Designing a minibinder against a Pseudomonadota NIPSNAP domain-containing protein

The target is a NIPSNAP domain-containing protein, possibly one domain of a longer chain. The binder is a minibinder of 81 residues. Both the complexes and the verdicts below come from computation, not from the bench, so whether any design really binds is unknown.

Target sequence: MIIEQRTYTVKPGAVPAYLDFYMREAMEVQKRHLPNMIGYFSTEFGTLNQIIHMWGYADLDERARCRAELYADPAWQTAVKKLLEMIEVMESKILVPAPFSPIQ
Starting design: SEEFRELLYEFFSKVGKLYKSGRISSSTASNIEEFSMFKILESEDPEALKRELVEKVKEILENTDGGGEEIAREFLEFLRQ

Computed backbone of the complex, before any changes:
């Protein structure tokens, strides 16, 4: 399994509004197309105003299929436009679990 | 539409292959996908989106070190199908 970690820096003070909107309008649509939410977090200390979330895929081809389905869904297109109004920076990494990781 | 979904699949797949083969860095791959997202959300016409994606990829690669012209040409050929 590979894990995509996405890190968003949102506008100062926007984390509560982001998470509320995501929960109400975006989460179920996203989970309909993405197979494995590993976690969804915000920063409490350190670099503030960040949302960090992680999704598991079998490989990069599955990731490509799932994201294509997601972005072709009009419900997602509507929801993500609202999220993007709050997001200032988006970063992504593809992670490979170490042999001793409890997540494999 | 089905054509739109297939274009997105081919686009994301090509970016992933370039990254996996080491031809672009992880940050370059993220930039390509991130900036393409805005074009994807604005477009309802697959043919127009193809041209816009190719132009954005070319822009991003011209602003990075090495290999960009060849990779942009490959994107052009890949998306013409």
């Amino acid at each position: 399994m590979i894990i995509e970690q996405r890190t968003y820096t949102v506008k100062p003070g926007a984390v509560p509004a982001y998470l509320d909107f995501y929960m109400r309008e975006a989460m179920e649509v996203q989970k309909r197309h993405l197979p494995n939410m590993i976690g969804y977090f915000s920063t409490e200390f350190g670099t503030l105003n960040q949302i960090i979330h992680m999704w598991g895929y079998a490989d990069l081809d599955e990731r490509a299929r799932c994201r294509a389905e997601l972005y072709a869904d009009p419900a997602w297109q509507t929801a993500v436009k609202k999220l993007l109004e709050m997001i200032e920076v988006m970063e992504s990494k593809i992670l490979v679990p170490a042999p001793f990781s409890p997540i494999q | 539409s089905e054509e739109f979904r297939e274009l997105l699949y081919e686009f994301f797949s090509k970016v992933g292959k370039l990254y996996k083969s080491g031809r672009i860095s992880s940050s370059t791959a993220s930039n390509i996908e991130e900036f393409s997202m805005f074009k994807i959300l604005e477009s309802e016409d697959p043919e127009a989106l193809k041209r816009e994606l190719v132009e954005k990829v070319k822009e991003i690669l011209e602003n990075t070190d090495g290999g960009g012209e060849e990779i942009a040409r490959e994107f052009l050929e890949f998306l013409r199908q």

The starting design laid two helices on the target. Helix 1 ran along a target helix: F4, R5, L8 and F12 lay against a strip made by the target's A64, R67, A68, E69, Y71 and A72, while Y9 hydrogen-bonded to the target's D61 and touched A64 and R65. Helix 2 crossed towards a second target helix and a strand. There M37, I40 and L41 met the target's Y71, L41 also reached Q77, V80 and K81, F38 touched L84, E34 hydrogen-bonded to the backbone of M90, and E33 paired with R63. Each trial changed the running best, and its mutations were kept only if the result was predicted to be better.

Trial 1 made R5I/F12L/I40V. In helix 1, R5 lay against the target's A68, E69 and A72, and F12 against A64, R67 and A68; in helix 2, I40 touched Y71. The set was predicted to be strongly deleterious, and the running best was unchanged. The model could not place the variant reliably, so no new contacts can be read. One likely factor is that isoleucine at 5 cannot offer a positive charge to the target's E69.

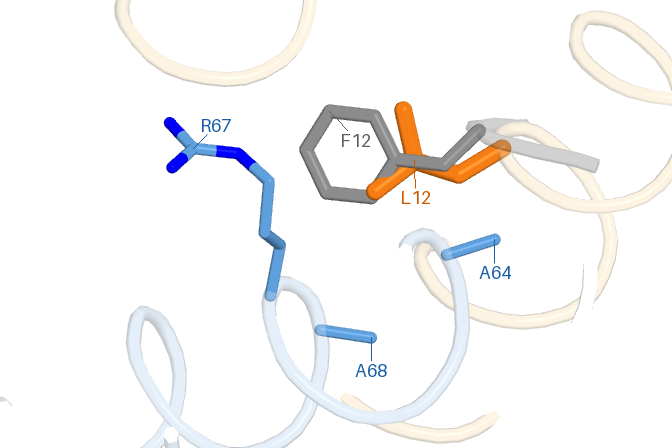
F12L on the binder, with the old side chain gray, the new one orange and the target's A64, R67 and A68 blue. These views use one predicted model apiece and draw its polar contacts as dashes; the text counts only contacts that most of the models share.

Trial 2 made F4Y/Y9F/E33M. F4 touched the target's A72, Y9 held its hydrogen bond to D61, and E33 in helix 2 formed a salt bridge with R63, though it also sat near the like-charged E4. Together these were predicted to be deleterious and were dropped. The binder shifted: Y4 and F9 had no lasting contact, and M33 only grazed Y71. E34 gained a salt bridge with R67 and a hydrogen bond to Y71, but L41 lost touch with Y71. Phenylalanine at 9 and methionine at 33 probably cost polar pairings, since neither can replace them.

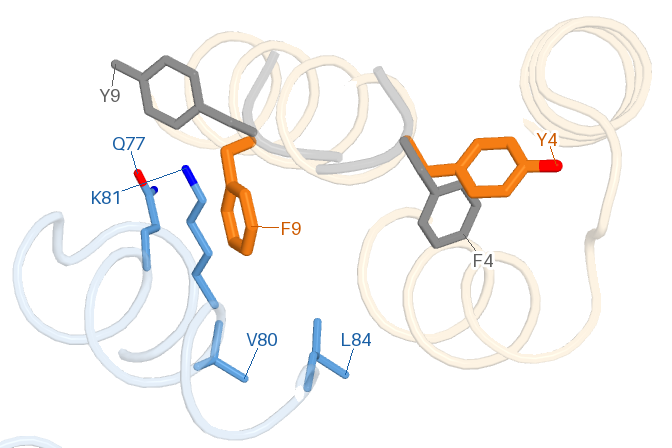
Y9F and F4Y, with the old binder laid onto the new pose, near the target's Q77, V80, K81 and L84.

Trial 3 made E34M/F38V, both in helix 2. E34 hydrogen-bonded to the backbone of the target's M90 and lay against its side chain; F38 rested on L84. The pair was predicted to be neutral, so the running best was kept. M34 still covered M90 without the hydrogen bond, and V38, being smaller, no longer held L84. Greasy contact at M90 may have offset the lost polar one.

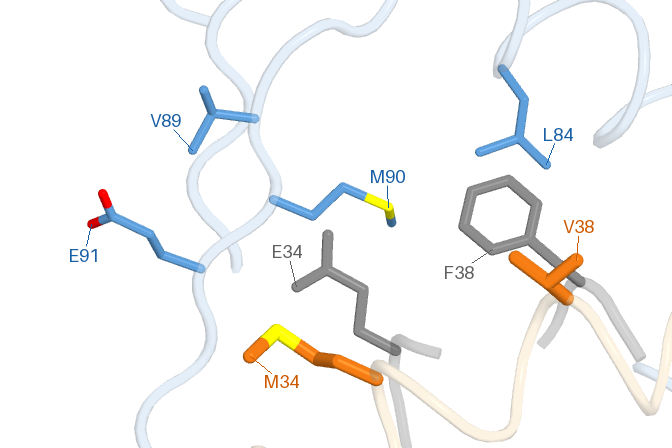
E34M and F38V beside the target's L84, V89, M90 and E91.

Trial 4 made Y9R/K20R/I40D. Y9 bonded to the target's D61, K20 near the end of helix 1 grazed L60, and I40 touched Y71. A strongly deleterious effect was predicted, and the mutations were discarded. With no dependable pose, the new contacts are unknown. A charged aspartate is probably a poor replacement for isoleucine against the ring of Y71, but the other two changes may have contributed.

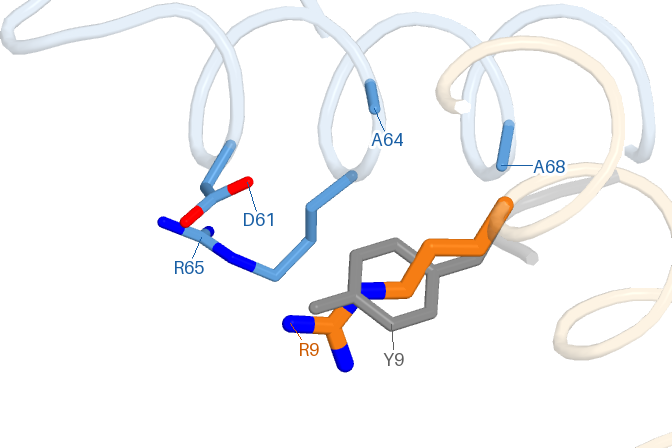
Y9R near the target's D61, A64, R65 and A68.

Trial 5 made F12D/E34W/L41K. F12 sat on the target's A64, R67 and A68, E34 on M90, and L41, further along helix 2, on Y71, Q77, V80 and K81, with its own backbone hydrogen-bonded to K81. The prediction was strongly deleterious, and the running best stayed. The variant had no trustworthy placement. Putting charge at 12 and 41, where greasy side chains had been, is a likely cause.

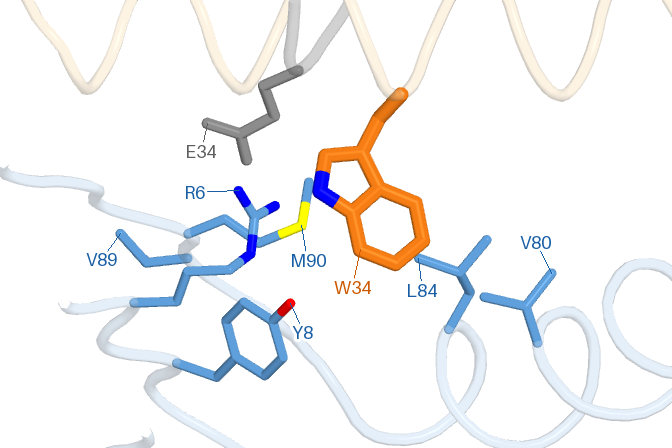
E34W near the target's R6, Y8, V80, L84, V89 and M90.

Trial 6 made F4V/L8V/L41Q. F4 touched the target's A72, L8 touched A68 and Y71, and L41 filled the same spot by Y71, Q77, V80 and K81. This too was predicted to be strongly deleterious, and it was not carried forward. Again the model settled on no clear arrangement. All three changes shrink or remove greasy surface, which probably weakened the predicted grip, though no single one can be blamed.

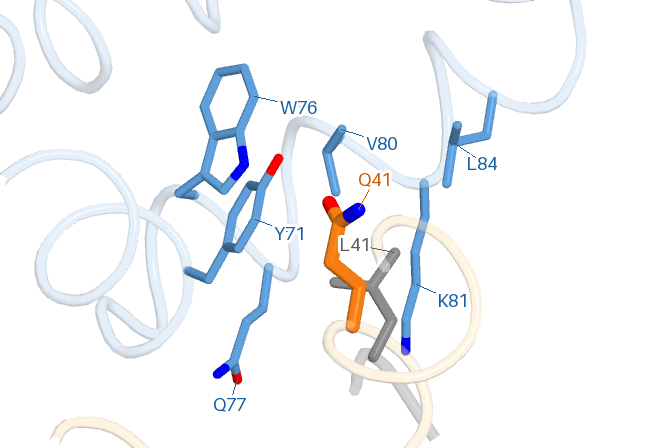
L41Q near the target's Y71, W76, Q77, V80, K81 and L84.

Trial 7 made F35L/F38E in helix 2. F35 had no lasting contact with the target, while F38 rested on L84. The pair was predicted to be beneficial and became the running best. Yet neither L35 nor E38 made a steady contact in the new model, so the contacts do not explain the gain, nor do they show which mutation brought it.

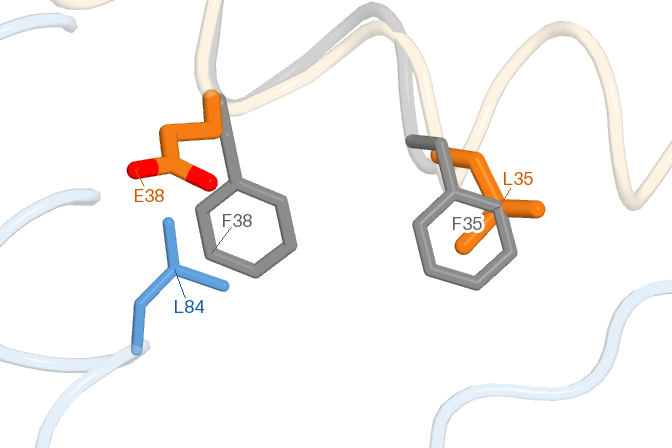
F38E and F35L near the target's L84.

Trial 8 made Y9R/S13A in helix 1. Y9 still bonded to the target's D61 and touched A64 and R65, and S13, one turn on, brushed D61 and A64. The outcome was predicted to be strongly deleterious, leaving the running best in place. R9 lay against R65, A13 only grazed A64, and R5 let go of A68. Y19 did reach I94, and E34 paired with R67. The likeliest cost is that arginine gave up the bond to D61 and sat beside another positive charge.

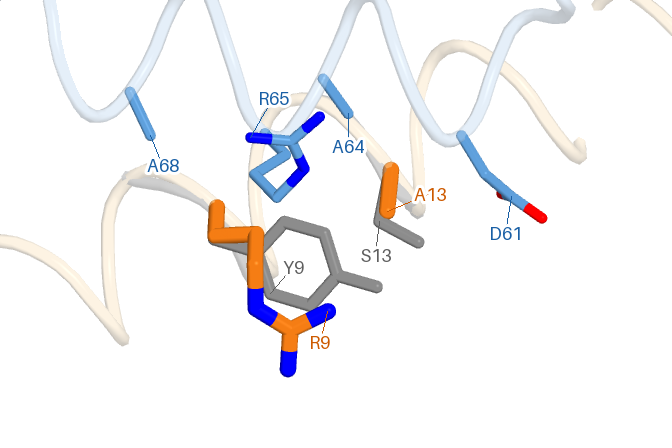
Y9R and S13A near the target's D61, A64, R65 and A68.

Trial 9 made S13A/G16A. S13 brushed the target's D61 and A64, and G16, further along helix 1, brushed L60. Little change was predicted: the pair was neutral and was not adopted. A13 kept a light touch on A64, and A16 settled more firmly on L60. The small methyl group at 16 probably explains that added contact, which brought no predicted gain.

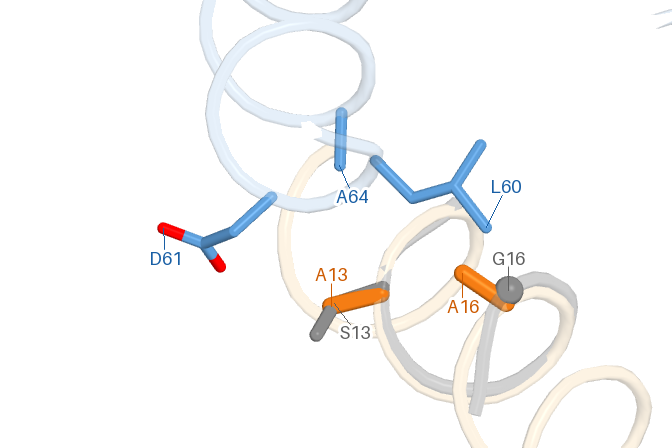
S13A and G16A near the target's L60, D61 and A64.

Trial 10 made Y9R/T28E. Y9 had the same bond to the target's D61, and T28, early in helix 2, had no steady contact. The pair was predicted to be deleterious and was set aside. R9 again lay on R65 with the D61 bond gone, and E28 still touched nothing steadily. As in trial 8, like charges at R9 and R65 are a plausible cause.

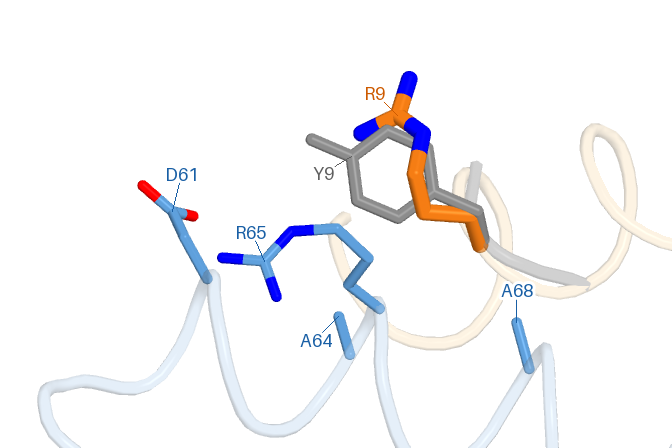
Y9R near the target's D61, A64, R65 and A68.

Trial 11 made Y9R/Y19L/K50L. Y9 held D61 as before, Y19 near the end of helix 1 grazed the target's L60, and K50 in helix 3 was away from the interface. The set was predicted to be strongly beneficial and became the running best. The binder shifted, and R9 now formed a salt bridge with E69, as did R5. L19 lay firmly on L60, L8 reached A72 and F12 reached Y71, while F4 lost A72. Opposite charges at 9 and E69 fit the gain, but Y9R had failed in other company, so the credit belongs to the combination.

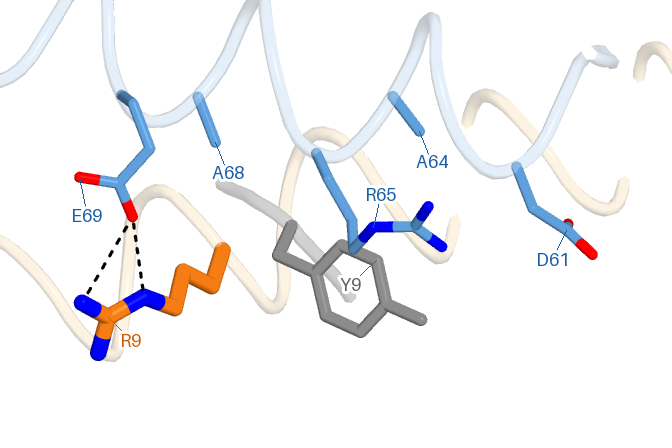
Y9R near the target's D61, A64, R65, A68 and E69.

Trial 12 made L8M/N31Q/E38D. L8 touched the target's Y71 and A72; in helix 2, N31 hydrogen-bonded to the backbone of M90 and lay against it, and E38 now rested on L84. The set was predicted to be deleterious and was rejected. M8 swapped A72 for A68, Q31 kept its hydrogen bond but not its packing, D38 stayed on L84, and F12 lost A64. The longer, more flexible side chains at 8 and 31 may fit less snugly.

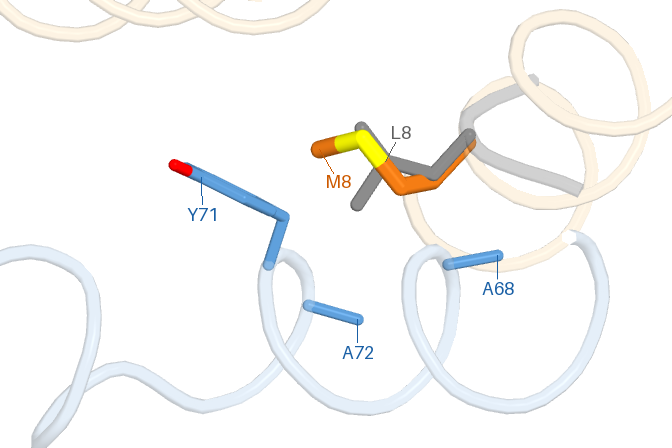
L8M near the target's A68, Y71 and A72.

Trial 13 made R9N/K20M/E33M. R9 paired with the target's E69, K20 paired with D61 and lay on L60, and E33 paired with R63 and R67. Strongly deleterious was the prediction, and the running best remained. N9 hydrogen-bonded to the backbone of R65, M20 kept only L60, and M33 merely skimmed E4 and R63. R5 also lost its bridge to E69. Removing three charged side chains that each had an opposite partner probably accounts for much of the loss.

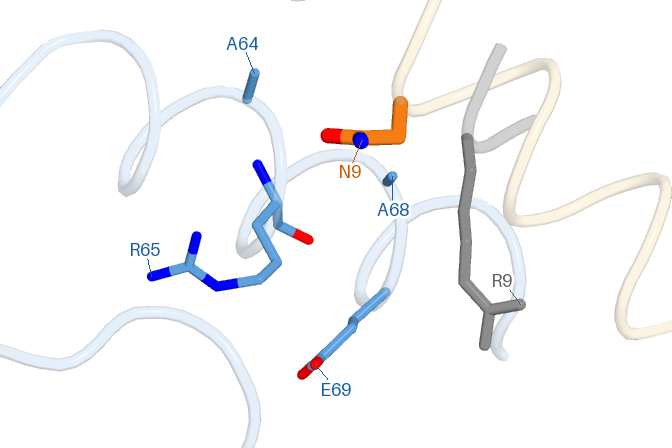
R9N near the target's A64, R65, A68 and E69.

Trial 14 made R5L/F12D/S30K. R5 paired with the target's E69 and touched A72, F12 covered A64, R67, A68 and Y71, and S30 in helix 2 hydrogen-bonded to R6. This was predicted to be strongly deleterious and went no further. The model gave no pose worth reading. Aspartate at 12 would put a charge where a large aromatic ring had met alanines and a tyrosine, a likely contributor.

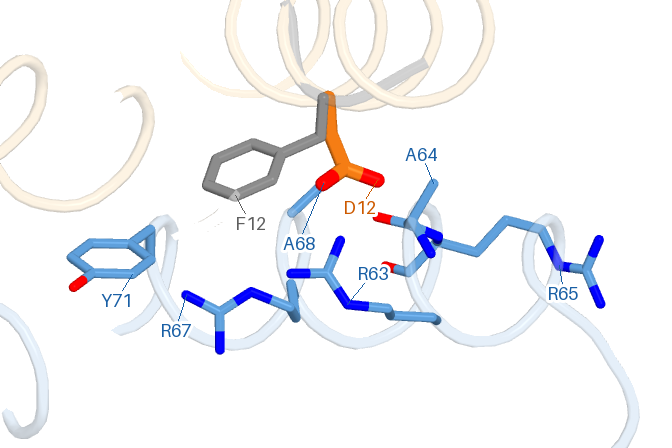
F12D, laid onto the earlier design's pose, near the target's R63, A64, R65, R67, A68 and Y71.

Trial 15 made L19V/L35E. L19 lay on the target's L60, and L35, now in contact, lay on M90. The predicted effect was strongly deleterious, and both mutations were dropped. V19 hardly reached L60, and E35 left M90. N31 lost its hold on M90 too, and S26 lost a hydrogen bond to S92. A shorter side chain at 19 and a charged one at 35 both suit greasy neighbours poorly.

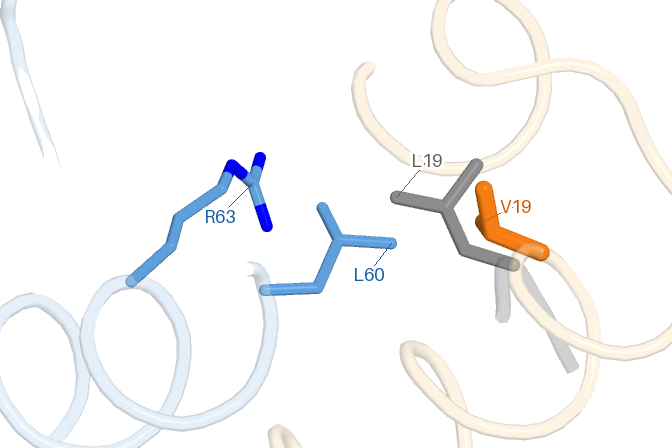
L19V near the target's L60 and R63.

Trial 16 made R9I/S26Y. R9 paired with the target's E69, and S26, at the start of helix 2, hydrogen-bonded to S92 and its backbone while touching I94. The pair was predicted to be strongly deleterious, so the running best held. I9 lay on R65 and A68; Y26 touched S92, K93 and I94 and bonded to the backbone of I94. Elsewhere, L19 lost L60 and K20 lost D61. Isoleucine cannot form the salt bridge to E69, which may be part of the cost.

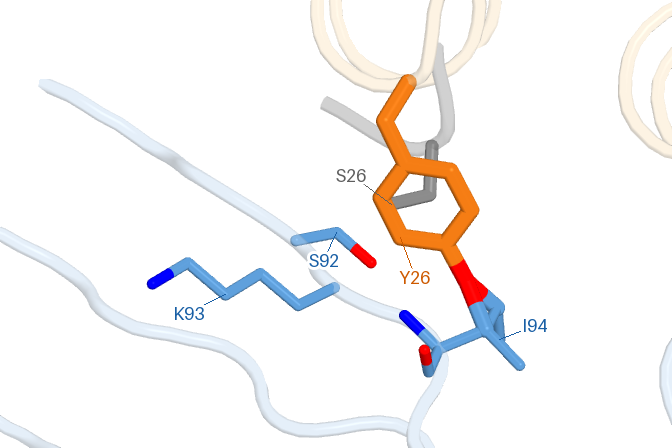
S26Y near the target's S92, K93 and I94.

Trial 17 made L19Y/E34R. L19 lay on the target's L60; E34 paired with R6 and R67, hydrogen-bonded to Y71 and touched M90. A strongly deleterious effect was predicted, and the running best was retained. Y19 turned to S92 and I94, while R34 kept only M90. K20 lost D61, and S26 lost its hydrogen bonds to S92. Reversing the charge at 34, opposite two arginines, is the most probable fault.

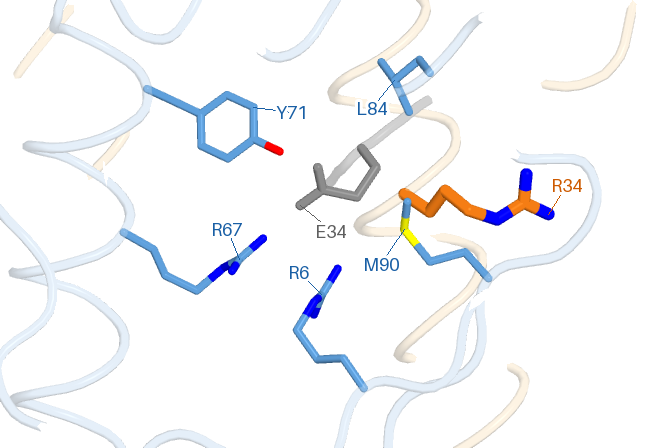
E34R near the target's R6, R67, Y71, L84 and M90.

Trial 18 made L8I/L35Q/L41I. L8 touched the target's Y71 and A72, L35 lay on M90, and L41 lay on Q77 and K81. The set was predicted to be strongly deleterious and was not kept. I8 added A68 and I41 kept both its neighbours, but Q35 lost M90. That loss, from a polar side chain replacing a greasy one, is the clearest clue, though it may not be the whole cause.

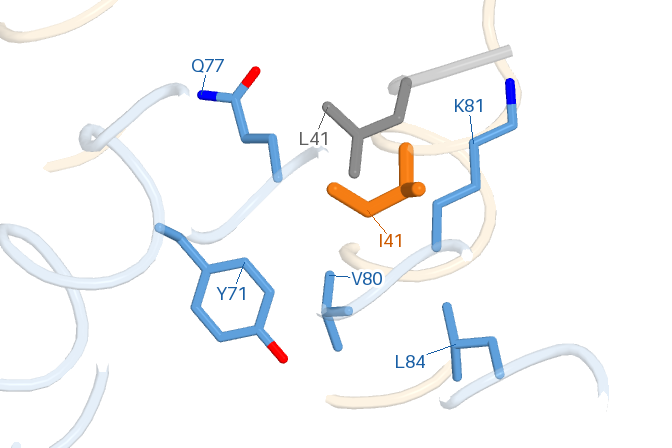
L41I near the target's Y71, Q77, V80, K81 and L84.

Trial 19 made F4M/L19V. F4 only skimmed the target's Q77, and L19 lay on L60. The pair was predicted to be strongly deleterious, and the running best was left as it was. Neither M4 nor V19 kept a steady contact; R5 lost its bridge to E69, and N31 no longer lay on M90. Valine is shorter than leucine, which probably explains the lost touch with L60.

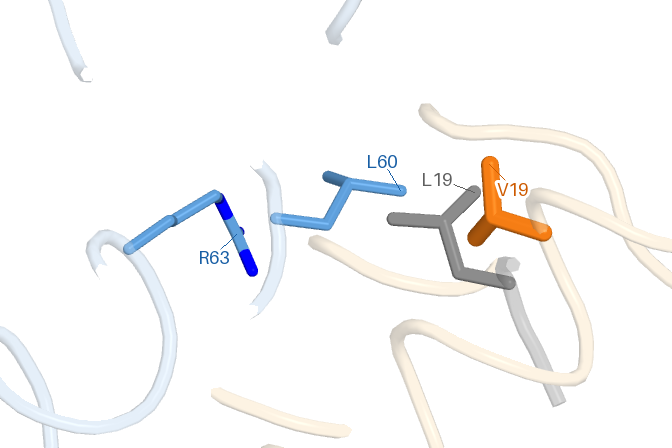
L19V near the target's L60 and R63.

The overall best was therefore the design from trial 11, which carries Y9R, Y19L, F35L, F38E and K50L relative to the start. It was predicted to be far better than the starting design, with a confidently modelled interface.

Final design: SEEFRELLREFFSKVGKLLKSGRISSSTASNIEELSMEKILESEDPEALLRELVEKVKEILENTDGGGEEIAREFLEFLRQ

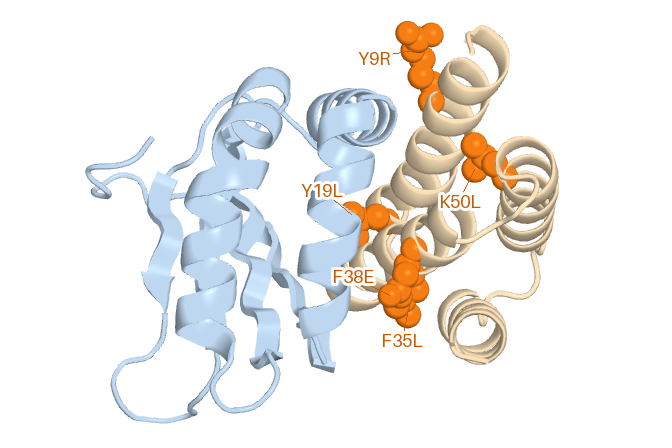
The whole final complex, with the target pale blue, the binder pale orange and the side chains that differ from the start shown as orange spheres.

What the predictions favor on this target is a greasy core ringed by matched charges. Along helix 1, positions 8 and 12 want leucine and phenylalanine against the target's A64, A68, Y71 and A72; every set that altered them lost, and aspartate at 12 looks especially unsuitable. Position 19 favors leucine on L60, since sets with valine or tyrosine there fell behind. In helix 2, L35 suits M90 better than charged or polar replacements, and L41 is best left alone by Q77 and K81.

Around that core, the target's E69 calls for positive side chains at 5 and 9, D61 for lysine at 20, and R6, R63 and R67 for glutamates at 33 and 34. Arginine at 9 is favored only where it reaches E69 rather than R65. Small polar residues at 26, 30 and 31 suit the strand edge at R6, M90 and S92. Avoid charge against the greasy patches, positive charge at 34, and trimming leucines. Because the mutations were always tried in groups, these are leanings for single positions, not proofs.